User: How can a small helical protein grip a surface where aromatic rings and prolines lie among acidic and basic side chains? The target is glutathione-specific gamma-glutamylcyclotransferase from Alphaproteobacteria.

Target sequence: MTRKYDLALEPDLPPVDYPLPELPEKEDLWIFGYGSLMWRPGFDHLGIEDAQLYGYHRAFCVTSVVHRGTRENPGLVLGLDRGGSCRGKGILCPSDIREPVIDYLYRREMVTSVYRPKMVRIRLLESGAMASALTFVANPGHEQYCGKPSLEEAARIIARAHGRGGPNVEYLKSTLEHLDEFGIADGPLHRIMELIENGI

Starting 88-residue minibinder: MSEDLSEEEKKRIYRKAKAFLVGAEWAYKSYLKTGGGGARANRLLYEIKQMVKYAKAYYEAVKDSLSEEQRKELEESIKFFEDFLKSQ

Folding the sequences together gives this model.
């Protein structure tokens, strides 16, 4: 079932037409966060639990041409790329606000079609349970998807790029600070920061 | 954008306006943690502005059908963020 944005109610936003994944019926909905959703969910949730996502990993696989770079000198931002696994957070959305929260998340996460919504499998690490969760994964068919640059190439891009949201390196630094506060290890991201600090 | 919206559609749109204002509140709280300066603060201000814009659009679409209490709730929240953004 395709969910369309209501153009009459959103005059400044270009139309975005994304198929919704099939959601569980009338129950609370887990949202999986791998980046800013972890420290800023943006909705009144019932709780947050450490979670492991299978089949996707956190990567700098998306170019940024407004907030962390420009069209002439793009930056890199996070996406969930196919393969591996990802330590993040499951955030429980109450069923009675589920529809408006999903709309908010679409507006927040899918400013362009580079991300697509997807139902994924996560392990909730505090309870041990497996659950289905809504998350946003990188769309490999989108022009902003850049695959997996080497850590050295990612470091060079991030070191030089800046946009309306500031220098790309500040995005990386903020991400690492939050991951460290949550006790979430991400060796590749730390390696990128090390390369930048060493003068790449 | 006066439309023949069903009562259920009006209720849904009201809830969307609220959801975007909640999103703005989360972004605002994050903004306060930055101390008000730098690139992260600017990004959060942009996000607050966008969430308020969406909330206002949803509010304007249904405001004539809302109770006085509901209108006051949304208008006070919108005004808070608009005043905040103006002071930046």
């Amino acid at each position: 079932m395709t969910r369309k944005y209501d153009l009459a109610l959103e005059p400044d936003l270009p139309p975005v037409d994304y198929p919704l994944p099939e959601l569980p019926e009338k129950e609370d909905l887990w949202i999986f966060g791998y980046g800013s959703l972890m420290w800023r969910p943006g909705f009144d949730h019932l709780g947050i639990e450490d979670a492991q996502l299978y089949g996707y990993h956190r990567a700098f696989c998306v170019t940024s041409v407004v907030h962390r770079g420009t069209r002439e000198n793009p930056g890199l931002v996070l996406g969930l790329d196919r393969g591996g696994s990802c330590r993040g957070k499951g955030i429980l959305c109450p069923s009675d606000i589920r529809e408006p929260v999903i709309d908010y998340l679409y507006r927040r996460e899918m400013v362009t079609s580079v991300y697509r919504p997807k139902m994924v499998r996560i392990r909730l690490l505090e309870s041990g349970a497996m659950a289905s969760a809504l998350t946003f994964v990188a769309n490999p068919g989108h022009e902003q998807y850049c695959g997996k640059p080497s850590l050295e190439e990612a470091a060079r891009i991030i070191a030089r790029a800046h946009g309306r949201g500031g220098p790309n390196v500040e995005y990386l630094k903020s991400t690492l600070e939050h991951l460290d506060e949550f006790g979430i290890a991400d060796g590749p991201l730390h390696r990128i920061m090390e390369l930048i600090e060493n003068g790449i | 954008m006066s439309e023949d919206l069903s009562e259920e559609e009006k209720k849904r749109i009201y809830r969307k306006a609220k959801a975007f204002l909640v999103g703005a509140e989360w972004a605002y709280k994050s903004y306060l943690k930055t101390g008000g300066g730098g690139a992260r603060a600017n990004r959060l201000l942009y996000e607050i502005k966008q969430m308020v814009k969406y909330a206002k659009a949803y509010y304007e679409a249904v405001k004539d059908s809302l109770s006085e209490e509901q209108r006051k709730e949304l208008e006070e929240s919108i005004k808070f963020f608009e005043d905040f953004l103006k002071s930046q």

Expert: It must cover nonpolar patches while giving nearby charges a partner or access to water. All structures and outcomes here are computed predictions, not measurements. Each round mutates the best binder so far, the incumbent, and is compared with it.

User: Binder Y54, in helix 2, rests against target L13 and R107. What does Y54G do?

Expert: Predicted affinity falls sharply, and no reliable pose emerges. Glycine removes the ring's packing surface and probably loosens the helix too.

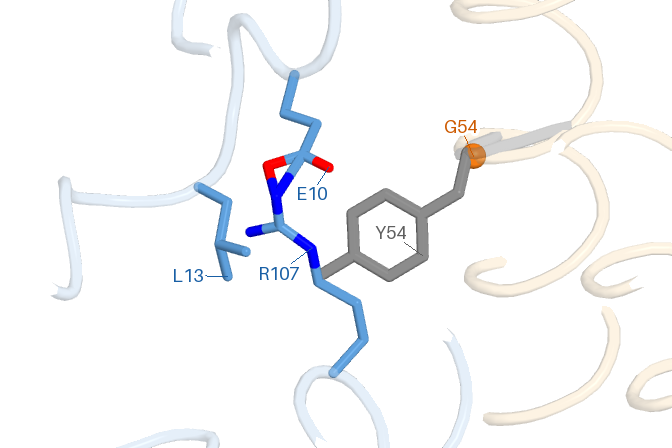
Y54G overlaid on the incumbent's pose, with the old residue gray, the new one orange, and target E10, L13 and R107 blue. Each close-up shows one of several predicted models, with close polar atoms joined by dashes; the text follows the consensus of the predictions, so the two can differ.

User: In helix 1, binder R15 and A19 both touch target P100. What about R15L/A19N?

Expert: That is a poorer predicted binder. L15 still meets target P100, while N19 only grazes its surroundings. Contacts form elsewhere, but binder K16 loses its salt bridge to target D103, and binder W26 loses target F43 and H45. Asparagine may suit this spot less than small, nonpolar alanine, though either mutation could be responsible.

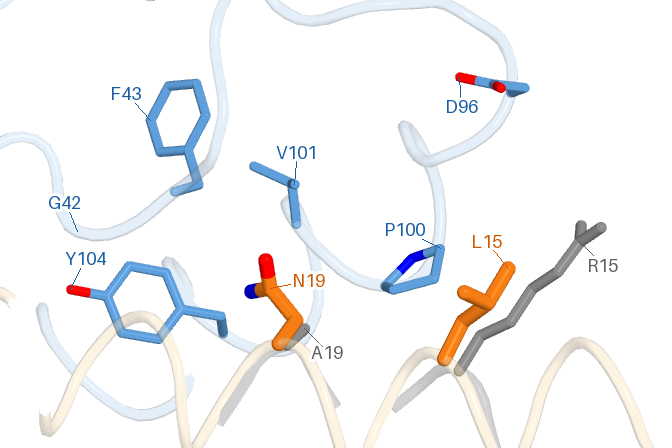
R15L/A19N with target G42, F43, D96, P100, V101 and Y104.

User: Binder W26, in helix 1, lies across target R40, P41, G42, F43 and H45. How does W26L fare?

Expert: It gives a large predicted loss, with no dependable placement. Leucine is hydrophobic but probably cannot span this loop as the broad indole ring does.

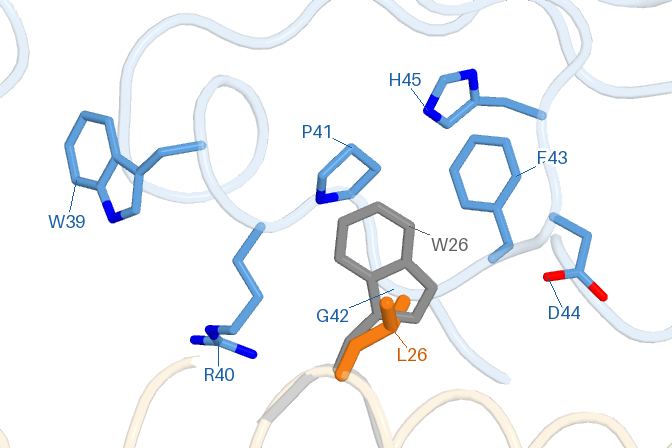
W26L overlaid on the incumbent's pose beside target W39 through H45.

User: And W26V, against the same loop?

Expert: Predicted affinity is again far lower and the pose uncertain. Valine is smaller still, and both results suggest that hydrophobicity alone is insufficient here.

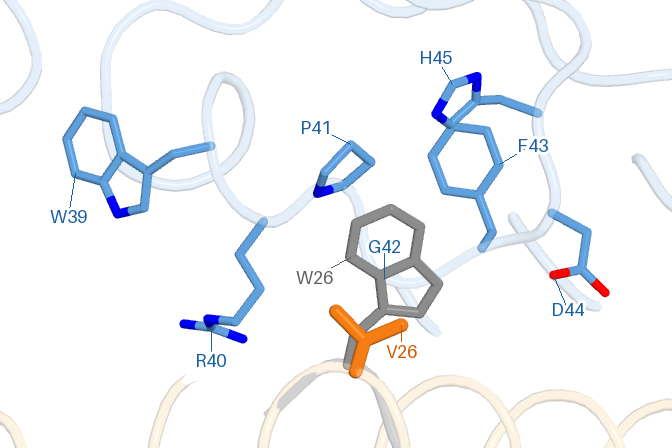
W26V overlaid on the incumbent's pose beside target W39 through H45.

User: Binder F20, in helix 1, contacts target D103, Y104 and R107. What follows from F20P?

Expert: It is predicted to bind much worse, without a settled pose. Proline removes both the aromatic ring and a backbone hydrogen bond donor, so packing and helix may suffer together.

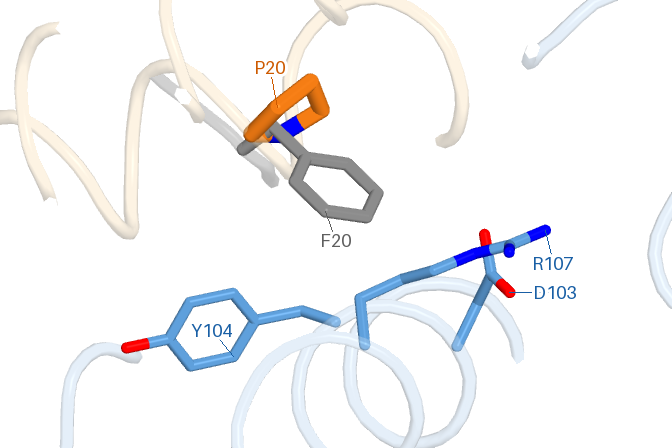
F20P overlaid on the incumbent's pose near target D103, Y104 and R107.

User: Binder E47, in helix 2, forms a salt bridge with target R40. What about E47I?

Expert: Predicted affinity falls steeply, and the binder cannot be placed reliably. Isoleucine presumably leaves that arginine without its countercharge.

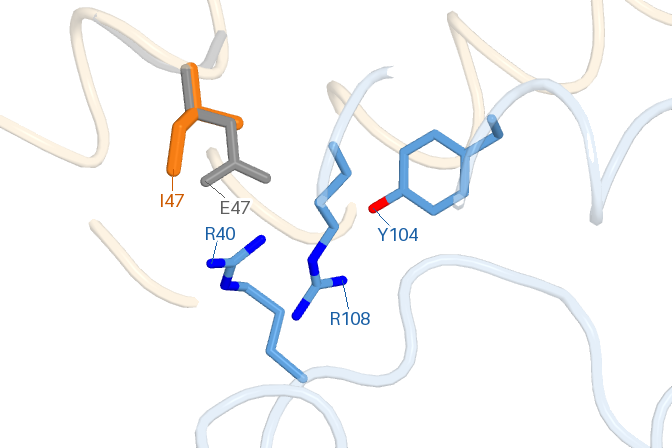
E47I overlaid on the incumbent's pose near target R40, Y104 and R108.

User: Binder V22, in helix 1, touches target F43, while A57, in helix 2, has no consistent contact. How does V22L/A57L do?

Expert: It is a far poorer predicted binder, with no clear pose. Added bulk may cause crowding, but neither position can be singled out.

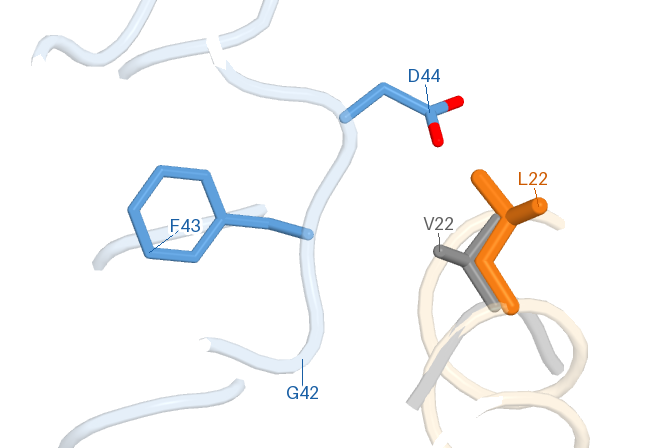
V22L overlaid on the incumbent's pose near target G42, F43 and D44.

User: Binder M1, in a loop, has no regular partner, and S30, in helix 1, just brushes target R40. And M1L/S30W?

Expert: The predicted loss is large and the placement unresolved. Tryptophan might not fit beside the target loop, although its effect is not isolated. The starting design remains the incumbent.

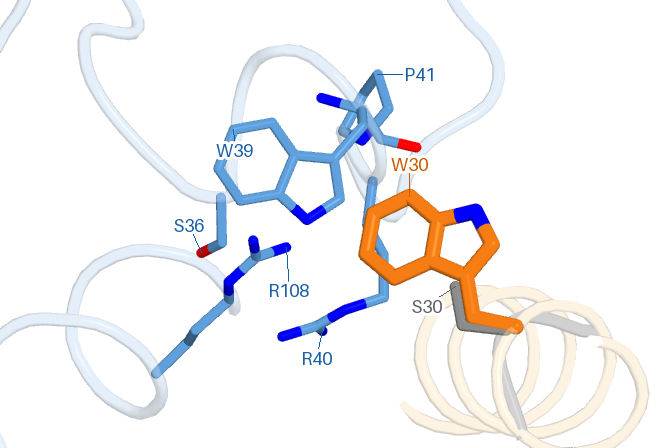
S30W overlaid on the incumbent's pose near target W39, R40, P41 and R108.

User: In helix 2, binder A39 touches target G166, and the binder's own R40 hydrogen bonds to target S174. What does A39S/R40E do?

Expert: Predicted affinity rises greatly, and both mutations carry forward. S39 keeps the contact with target G166 and hydrogen bonds to target R68 and E170, while E40 forms a salt bridge with that arginine. The hydroxyl and reversed charge plausibly complement this polar patch, though their shares are unknown.

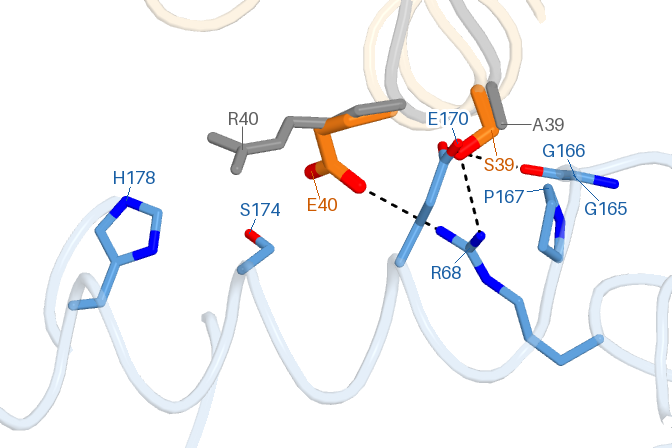
A39S/R40E with target R68, G166, E170, S174 and H178.

User: Binder F20 sits against target D103, Y104 and R107, and binder A61, in helix 2, against target L9. What about F20N/A61K?

Expert: The pair is predicted to bind far worse than the new incumbent and lacks a trustworthy pose. Losing the ring would explain both this and F20P, but lysine beside a target leucine could also contribute.

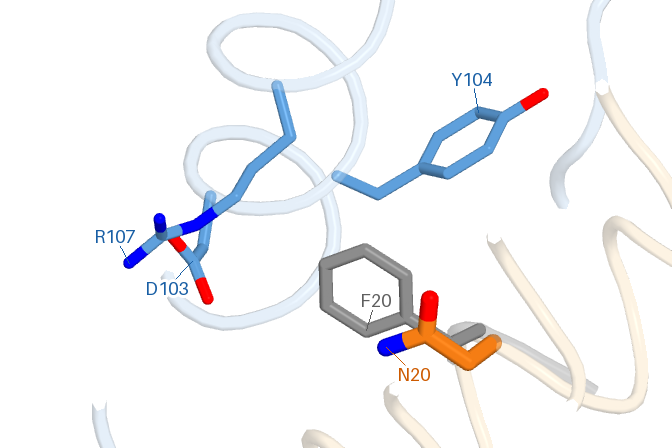
F20N overlaid on the incumbent's pose near target D103, Y104 and R107.

User: Binder M51, in helix 2, leans on target Y104. How does M51K fare?

Expert: Predicted affinity is much lower, and no definite pose appears. Burying a charge at a nonpolar contact is the likely cost.

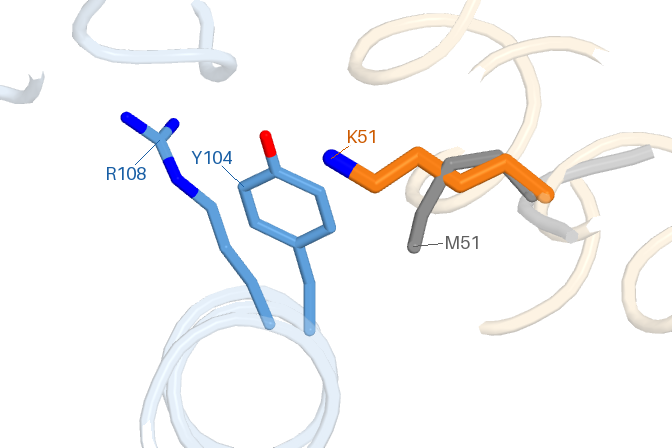
M51K overlaid on the incumbent's pose near target Y104 and R108.

User: And M51F, facing that same tyrosine?

Expert: This too is a large predicted loss. F51 still touches target Y104, but the binder shifts position. With the lysine result, that suggests a need for something both nonpolar and pliable.

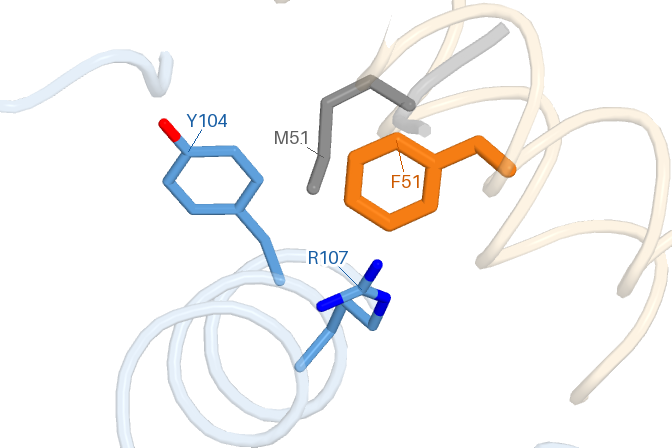
M51F with target Y104 and R107.

User: Binder R43, in helix 2, lies near target R68 in the starting design but has no stable contact in the incumbent. What does R43E do?

Expert: It makes a better predicted binder, which becomes the incumbent. E43 forms a salt bridge with target R68, and binder E40 gains hydrogen bonds to target S174 and H178. Pairing the arginine from position 43 may free E40 for those partners.

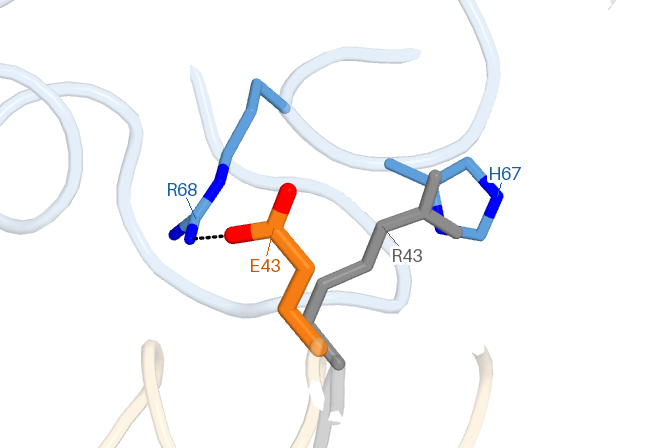
R43E with target H67 and R68.

User: In helix 1, binder I13 contacts target Y5, and binder G23 skims target G42 and Y104. What about I13L/G23Q?

Expert: Predicted affinity falls a long way, leaving the pose in doubt. Glycine may allow a close approach that glutamine blocks, but an effect of I13L cannot be excluded.

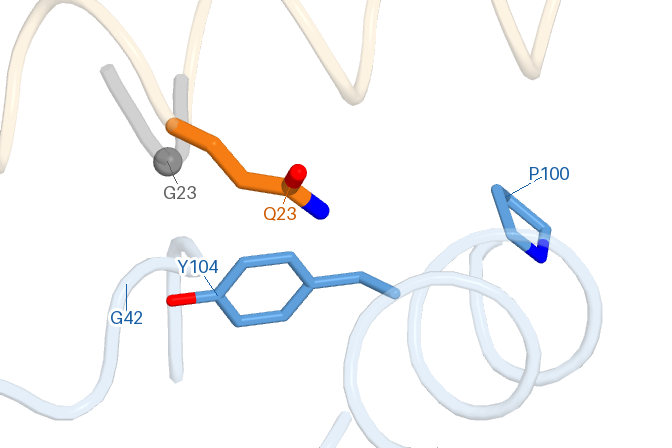
G23Q with target G42, P100 and Y104.

User: Binder R12, in helix 1, lies against target E99 and forms a salt bridge with it. How does R12K do?

Expert: Predicted affinity is essentially unchanged, so the incumbent stays. K12 touches target E99 without the salt bridge, suggesting that the bridge adds little.

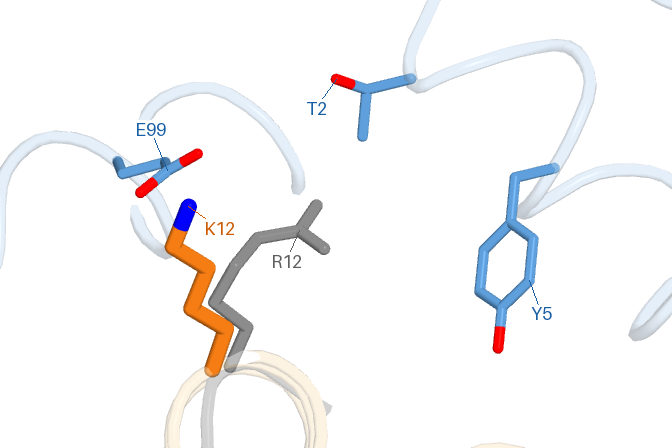
R12K with target T2, Y5 and E99.

User: And R12L, replacing that same partner of target E99?

Expert: It brings a predicted gain and is kept. L12 settles against target P100 instead. Covering the proline's nonpolar ring is probably worth more than the contact either basic residue makes with the glutamate.

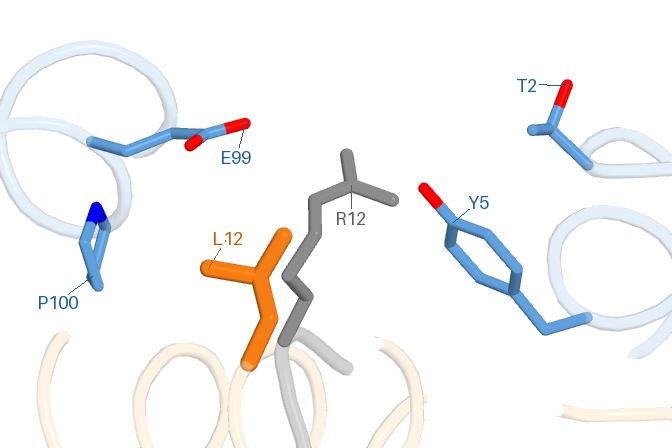
R12L with target T2, Y5, E99 and P100.

User: Which design is best overall?

Expert: The one carrying R12L/A39S/R40E/R43E. It is predicted to bind far better than the start, with a confidently modelled interface.

Final sequence: MSEDLSEEEKKLIYRKAKAFLVGAEWAYKSYLKTGGGGSEANELLYEIKQMVKYAKAYYEAVKDSLSEEQRKELEESIKFFEDFLKSQ

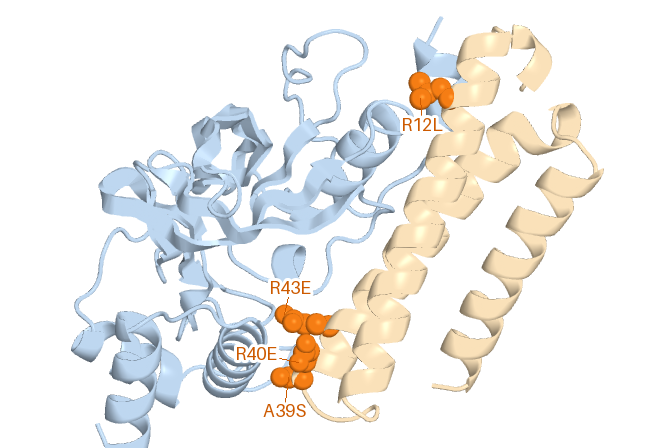
The final complex, with the target pale blue, the binder pale orange and the side chains of R12L/A39S/R40E/R43E as orange spheres.

User: What does this target want from a binder?

Expert: The predictions favor aromatic side chains at three binder positions: W26 across the target loop from R40 to H45, F20 against target D103, Y104 and R107, and Y54 beside that same arginine. They also favor flexible, nonpolar M51 on target Y104 and aliphatic L12 on target P100.

The preferred polar pattern pairs binder E47 with target R40 and binder E43 with target R68. Binder S39 and E40, supported only as a pair, add hydrogen bonds to target R68, E170, S174 and H178. Not every salt bridge matters, since the one to target E99 appears dispensable.

The predictions argue against shrinking the aromatic residues or swapping them for helix breakers, removing the acid at binder position 47, and putting a positive charge or rigid ring at 51. Extra bulk at binder positions 19, 22, 23 and 30 also looks risky, though that evidence comes only from paired mutations.